# Shaping a minibinder for a HicA toxin

A tyrosine on a loop marks this site, which also offers a cluster of arginines, nonpolar strand residues and one side of a helix. The target is a bacterial addiction module toxin of the HicA family, and the binder has 86 residues. All structures and binding outcomes here come from a model; none has been measured.

Target sequence: MSRLPRGLPAKKVVRALARAGFYVRRRRGGSHMILRRDQPYAQVVVPDHRSLDTGTLDNILEGAGLTIDQFLDLL

Starting binder: MSGLSKEQLIDIIFEINNKVMVNLPPEVRQEYGEEFDRLTDRMLDAEDNGDDDESFSLAYEEIKTFFNEELGVDFEEAVRIEAAKQ

A model of the two together, with the target as the first chain:
Amino acid sequence: MSRLPRGLPAKKVVRALARAGFYVRRRRGGSHMILRRDQPYAQVVVPDHRSLDTGTLDNILEGAGLTIDQFLDLL
Amino acid sequence: MSGLSKEQLIDIIFEINNKVMVNLPPEVRQEYGEEFDRLTDRMLDAEDNGDDDESFSLAYEEIKTFFNEELGVDFEEAVRIEAAKQ
């Protein structure tokens, strides 16, 4: 069973990623944010939704190179 | 393009990039990451500006060539794998 939080708003995910060095590089339309970390390079897409499913969150963390424990510590 | 919407293709392209890049050495990752950003910005610009489908398709083909030829990834197989998860 995944220990990923269910239904997190995108803003909380973006804040946690910012603490790991990510910033919003570009918005894709009005619905997605593209976040980049320069060193080491990583780029993830976060849907700008008030509730993110755990599958989406899992993909974001994989792309960010973060374990679930690291992510939880940054919330 | 394989029955996928432009939105689905864009999502899949970023997922493939994430999986490829995390396994590269940092300095190599930086150079390829910058190229990926340039190529996808062209595709995203075509989408955002409402350009015709050919403009989007040309950008997509450049991204396919980038993965296939520069990164040695079987891009169309990677797309099929990611699409099956949707």

Each step mutates the best design so far and is compared with it. Binder residues are identified by position, while names such as Y41 always belong to the target.

## 1. What follows from R to Y at position 29 and D to Y at position 37?

Predicted affinity falls sharply, and the model cannot place the binder reliably. Both positions lie on the binder's second helix, where the arginine touched Y41. The aspartate formed salt bridges with R25 and R36 and hydrogen bonds with Y41 and Q43, a network that a bulky, neutral tyrosine probably cannot reproduce.

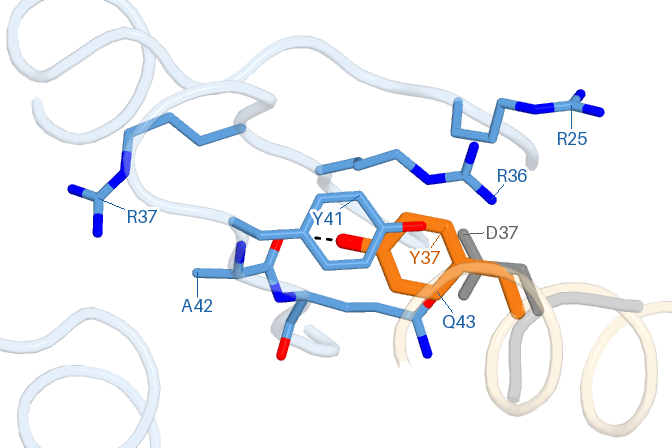
D to Y at binder position 37 near R25, R36 and Q43, with the old side chain gray, the new one orange and target residues blue. Dashes in these pictures mark polar contacts in a single prediction; the description keeps to bonds found in a majority of the models.

## 2. How do E to D at position 7 and D to F at position 37 fare?

The pair ranks worse, with no dependable binding geometry. Position 7, on the first helix, keeps its charge but may no longer reach its partner R28. Phenylalanine offers neither salt bridges nor hydrogen bonds at position 37.

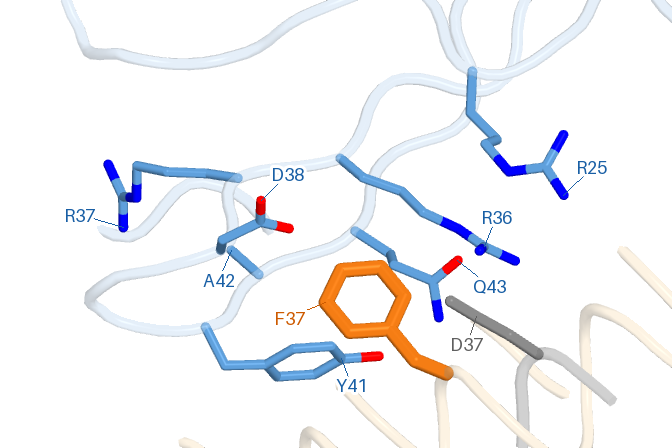
D to F at position 37, beside R25, R36 and Y41.

## 3. What about R to T at position 29 and D to G at position 37?

Predicted binding is weaker, and the placement is uncertain. Glycine removes the side chain that engaged R25 and R36, so bulk alone seems unable to explain the trouble at position 37, though threonine may contribute.

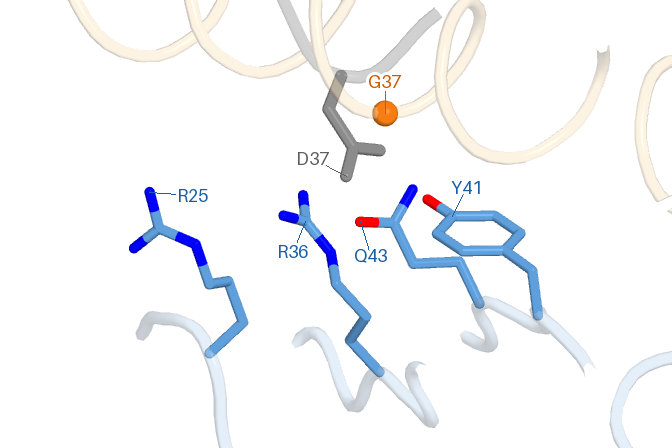
D to G at position 37, facing R25, R36 and Q43.

## 4. What comes of I to L at position 10, E to N at position 15 and D to Y at position 37?

The combination is computed to be highly unfavorable and yields no trustworthy complex. Position 10 had rested against R28, and position 15 against N59. All four steps so far strip position 37 of its compact polar group, making that loss the common suspect.

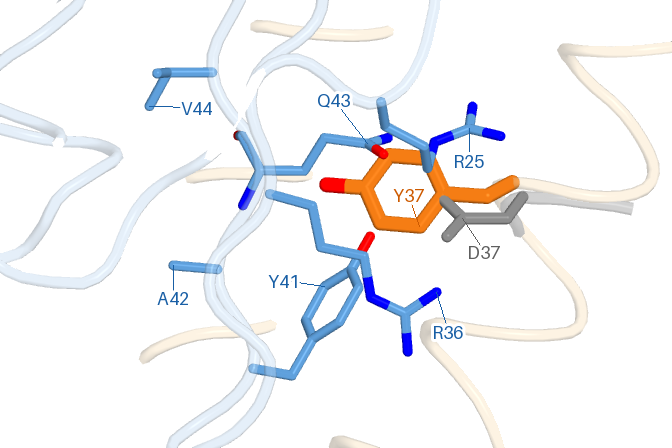
D to Y at position 37 near R25 and R36, overlaid on the earlier pose.

## 5. What is the effect of E to Q at position 7, F to I at position 14 and N to K at position 17?

This variant ranks far worse and has no reliable pose. Three contacts of the first helix are at risk: the salt bridge to R28, the ring lying on I34, Q43 and V45, and a hydrogen bond to Y41. Their effects cannot be separated.

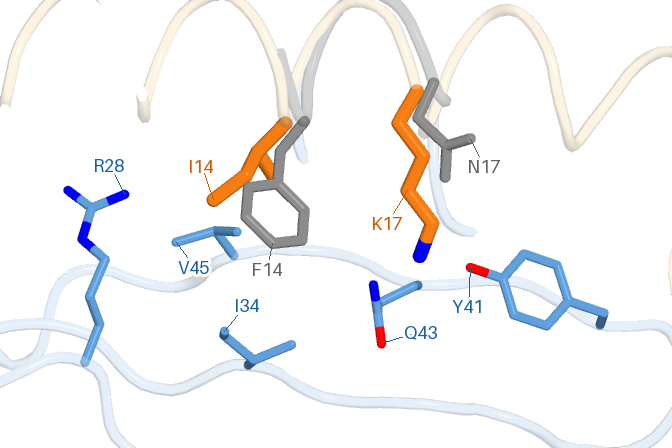
F to I at position 14 and N to K at position 17 near I34, V45 and Y41, overlaid on the earlier pose.

## 6. Where do D to Q at position 11 and V to N at position 22 lead?

Predicted affinity rises greatly, and both mutations are kept. Position 11 trades a salt bridge with R28 for a hydrogen bond to the V45 backbone. Position 22, which only grazed E62 and G63, now bonds to the Y41 backbone. The binder shifts, bringing position 7 to H32 and position 10 to V45. Amides suit exposed backbone groups and may anchor this arrangement.

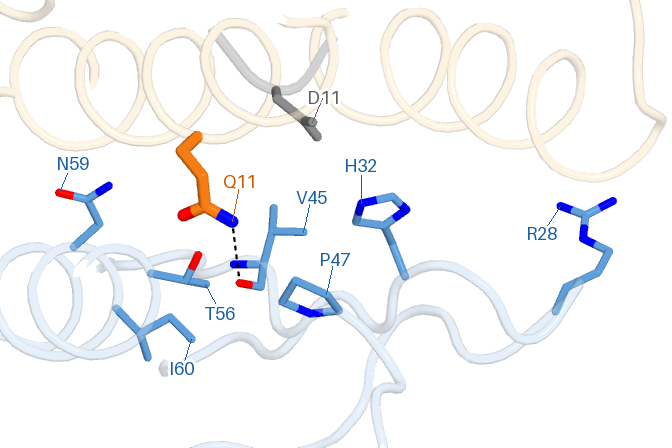
D to Q at position 11, with R28, V45 and N59.

## 7. How does the design take L to K at position 44 and K to S at position 85?

Predicted binding is much weaker, with no convincing placement. The leucine sat against R26, H32 and I34, where lysine would bring positive charge close to an arginine. Serine, on the fourth helix, cannot keep the salt bridge to E62.

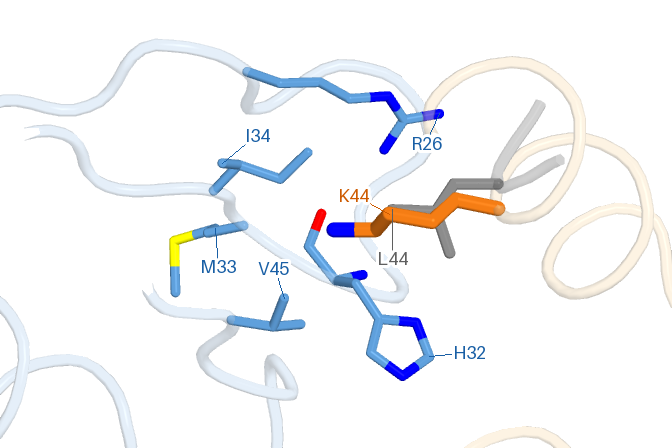
L to K at position 44 near R26, H32 and I34, overlaid on the earlier pose.

## 8. What happens with Q to N at position 11 and G to D at position 33?

The design ranks better, so both carry forward. The shorter amide gives up the V45 backbone bond and leans on N59. Position 33, previously without a lasting contact, gains a salt bridge to R36 and hydrogen bonds to Y41 and Q43. That new network is the likelier source of the gain.

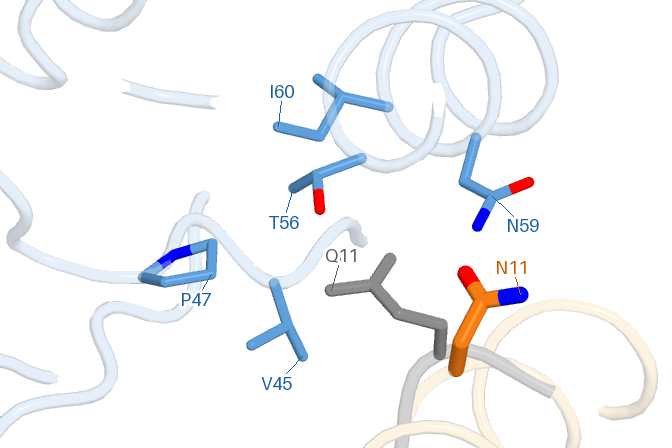
Q to N at position 11, near V45 and N59.

## 9. What do N to S at position 18 and F to I at position 36 do?

They are predicted to be very harmful. Asparagine bridged the backbones of Q43 and G63, whereas the shorter serine holds only Q43. Position 36 loses its faint contact with Y41 and Q43, and position 33 loses its hydrogen bonds to both, suggesting that the disturbance spreads.

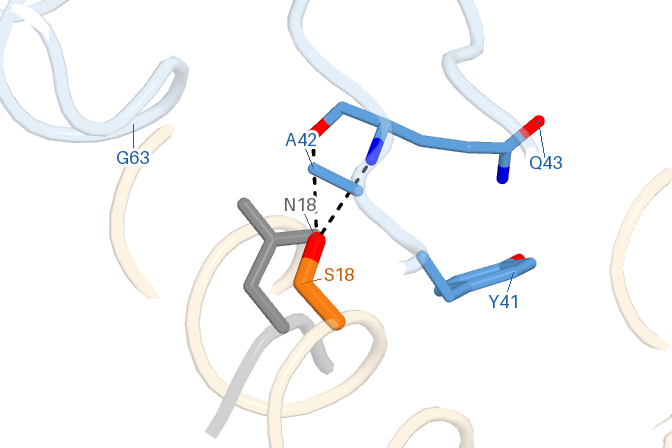
N to S at position 18, with A42, Q43 and G63.

## 10. How about M to I at position 21, L to W at position 44 and D to W at position 45?

Predicted affinity drops steeply. Position 21 still touches Y41. The tryptophan at position 44 reaches R28 and V45 but leaves R26, while position 45 loses its salt bridges to R26 and R28 and stops making steady contact. Large rings appear a poor exchange for these interactions with arginine.

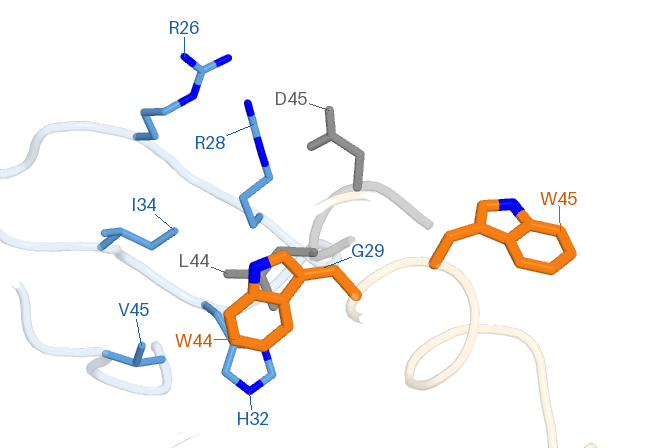
L to W at position 44 and D to W at position 45, near R26, R28 and H32.

## 11. What results from N to W at position 22 and L to Q at position 44?

The result ranks far worse, and the model settles on no clear pose. Tryptophan replaces the amide bonded to the Y41 backbone, and glutamine puts a polar group against I34. Leucine may fit position 44 in both size and character, though it is never changed alone.

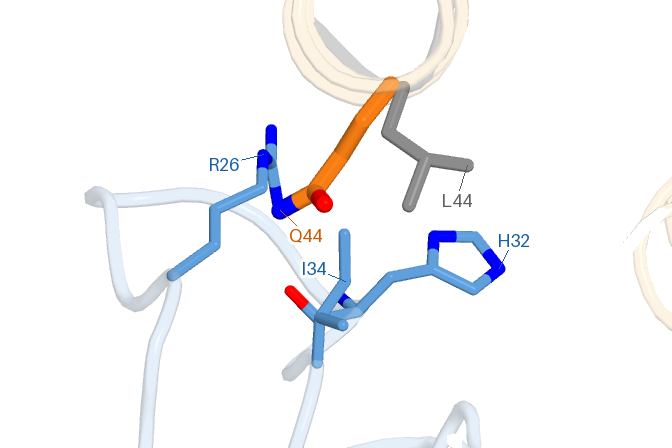
L to Q at position 44 near R26, H32 and I34, overlaid on the earlier pose.

## 12. What follows N to Q at position 11, E to I at position 15 and D to N at position 37?

Predicted binding is stronger, and all three are adopted. Glutamine regains the V45 backbone bond. Isoleucine lies against N59 and E62, removing a negative charge near E62, which now pairs with the binder's lysines at positions 19 and 85. Asparagine hydrogen-bonds to R25 and Q43. With the aspartate at position 33 engaging R36, position 37 apparently can do without charge if it stays compact and polar.

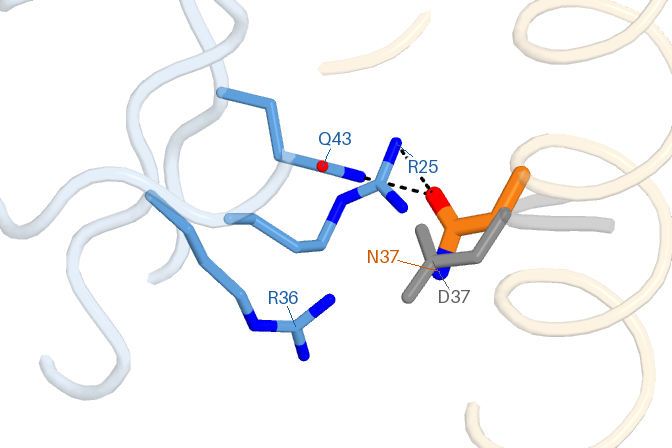
D to N at position 37, with R25, R36 and Q43.

## 13. How do I to R at position 10 and Q to I at position 11 compare?

The exchange is computed to be unfavorable. Arginine only brushes H32 and V45, where isoleucine sat against V45. The new isoleucine at position 11 touches V45 and N59, but its side chain cannot bond to the backbone.

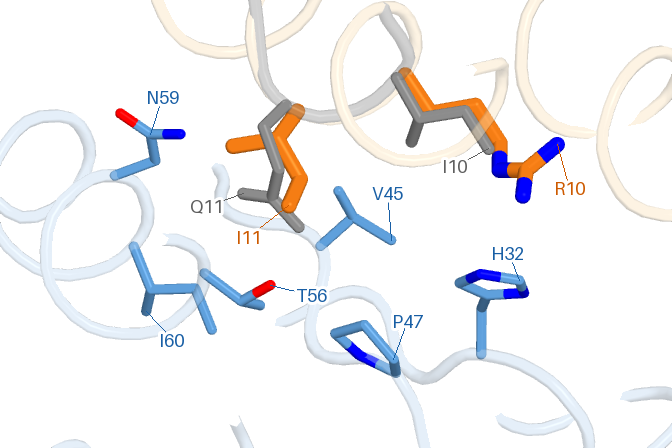
I to R at position 10 and Q to I at position 11, near H32, V45 and N59.

## 14. What about Q to L at position 11, I to F at position 15 and D to P at position 45?

Predicted affinity falls a long way. Leucine forfeits the V45 backbone bond. Phenylalanine moves from N59 toward G63, and position 19 loses its pairing with E62. Proline touches H32 but abandons the R26 salt bridge and may distort the second helix.

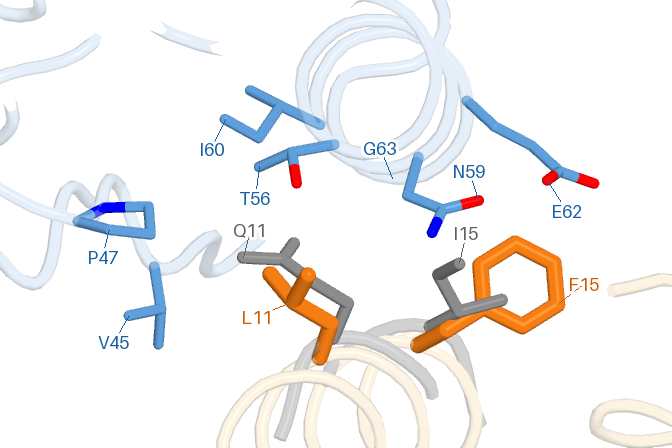
Q to L at position 11 and I to F at position 15, near V45, N59 and E62.

## 15. What comes of E to Q at position 7 and F to M at position 14?

They are predicted to be harmless but bring no gain, and are not kept. Glutamine preserves the hydrogen bond to H32, so charge seems dispensable there. Methionine leaves I34 but still covers Q43 and V45.

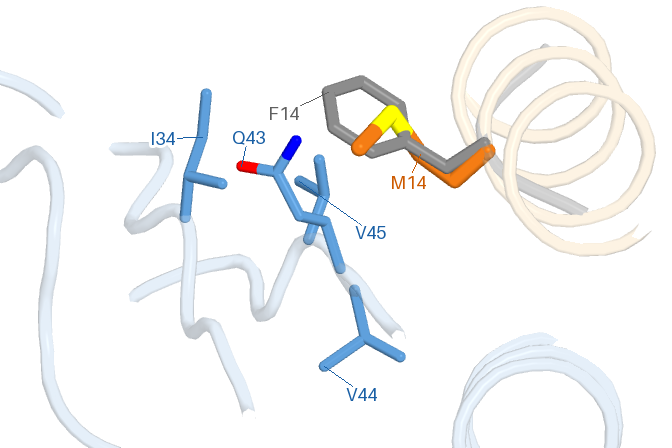
F to M at position 14, against I34, Q43 and V45.

## 16. What do N to V at position 22 and D to E at position 33 change?

Predicted binding is about the same, and the best design so far stands. Glutamate retains the links to R36 and Q43, though not the hydrogen bond to Y41. Valine loses the Y41 backbone bond, hinting that position 11 mattered more in step 6.

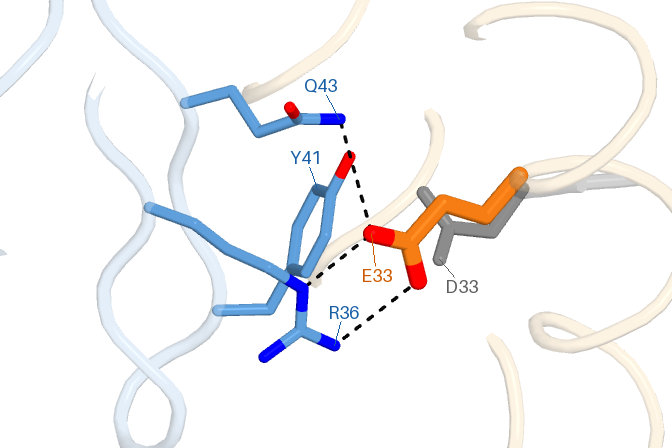
D to E at position 33, with R36, Y41 and Q43.

## What does this target want from a binder?

The best design overall comes from step 12 and ranks far better than the start, with a confidently modelled interface. It carries D to Q at position 11, E to I at position 15, V to N at position 22, G to D at position 33 and D to N at position 37.

Final binder: MSGLSKEQLIQIIFIINNKVMNNLPPEVRQEYDEEFNRLTDRMLDAEDNGDDDESFSLAYEEIKTFFNEELGVDFEEAVRIEAAKQ

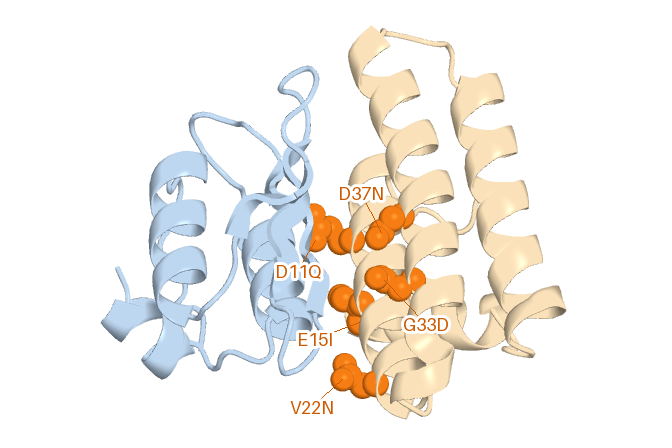
The final complex, with the target pale blue, the binder pale orange and side chains that differ from the start as orange spheres.

On the first helix, the predictions favor amides at positions 11 and 18, able to reach the backbone of V45, Q43 and G63. They also favor nonpolar side chains at positions 10 and 14 over V45, and isoleucine at position 15 beside E62. Positions 7 and 22 look more tolerant.

On the second helix, they favor an acid at position 33 for R36, a compact polar residue at position 37 for R25 and Q43, and leucine at position 44 against H32 and I34. Aspartates at positions 41, 45 and 48 complement R26.

The predictions argue against aromatic residues or glycine at position 37, serine at position 18, polar or oversized residues at position 44, and losing the acid at position 45. Since mutations always come in groups, each of these preferences is an inference.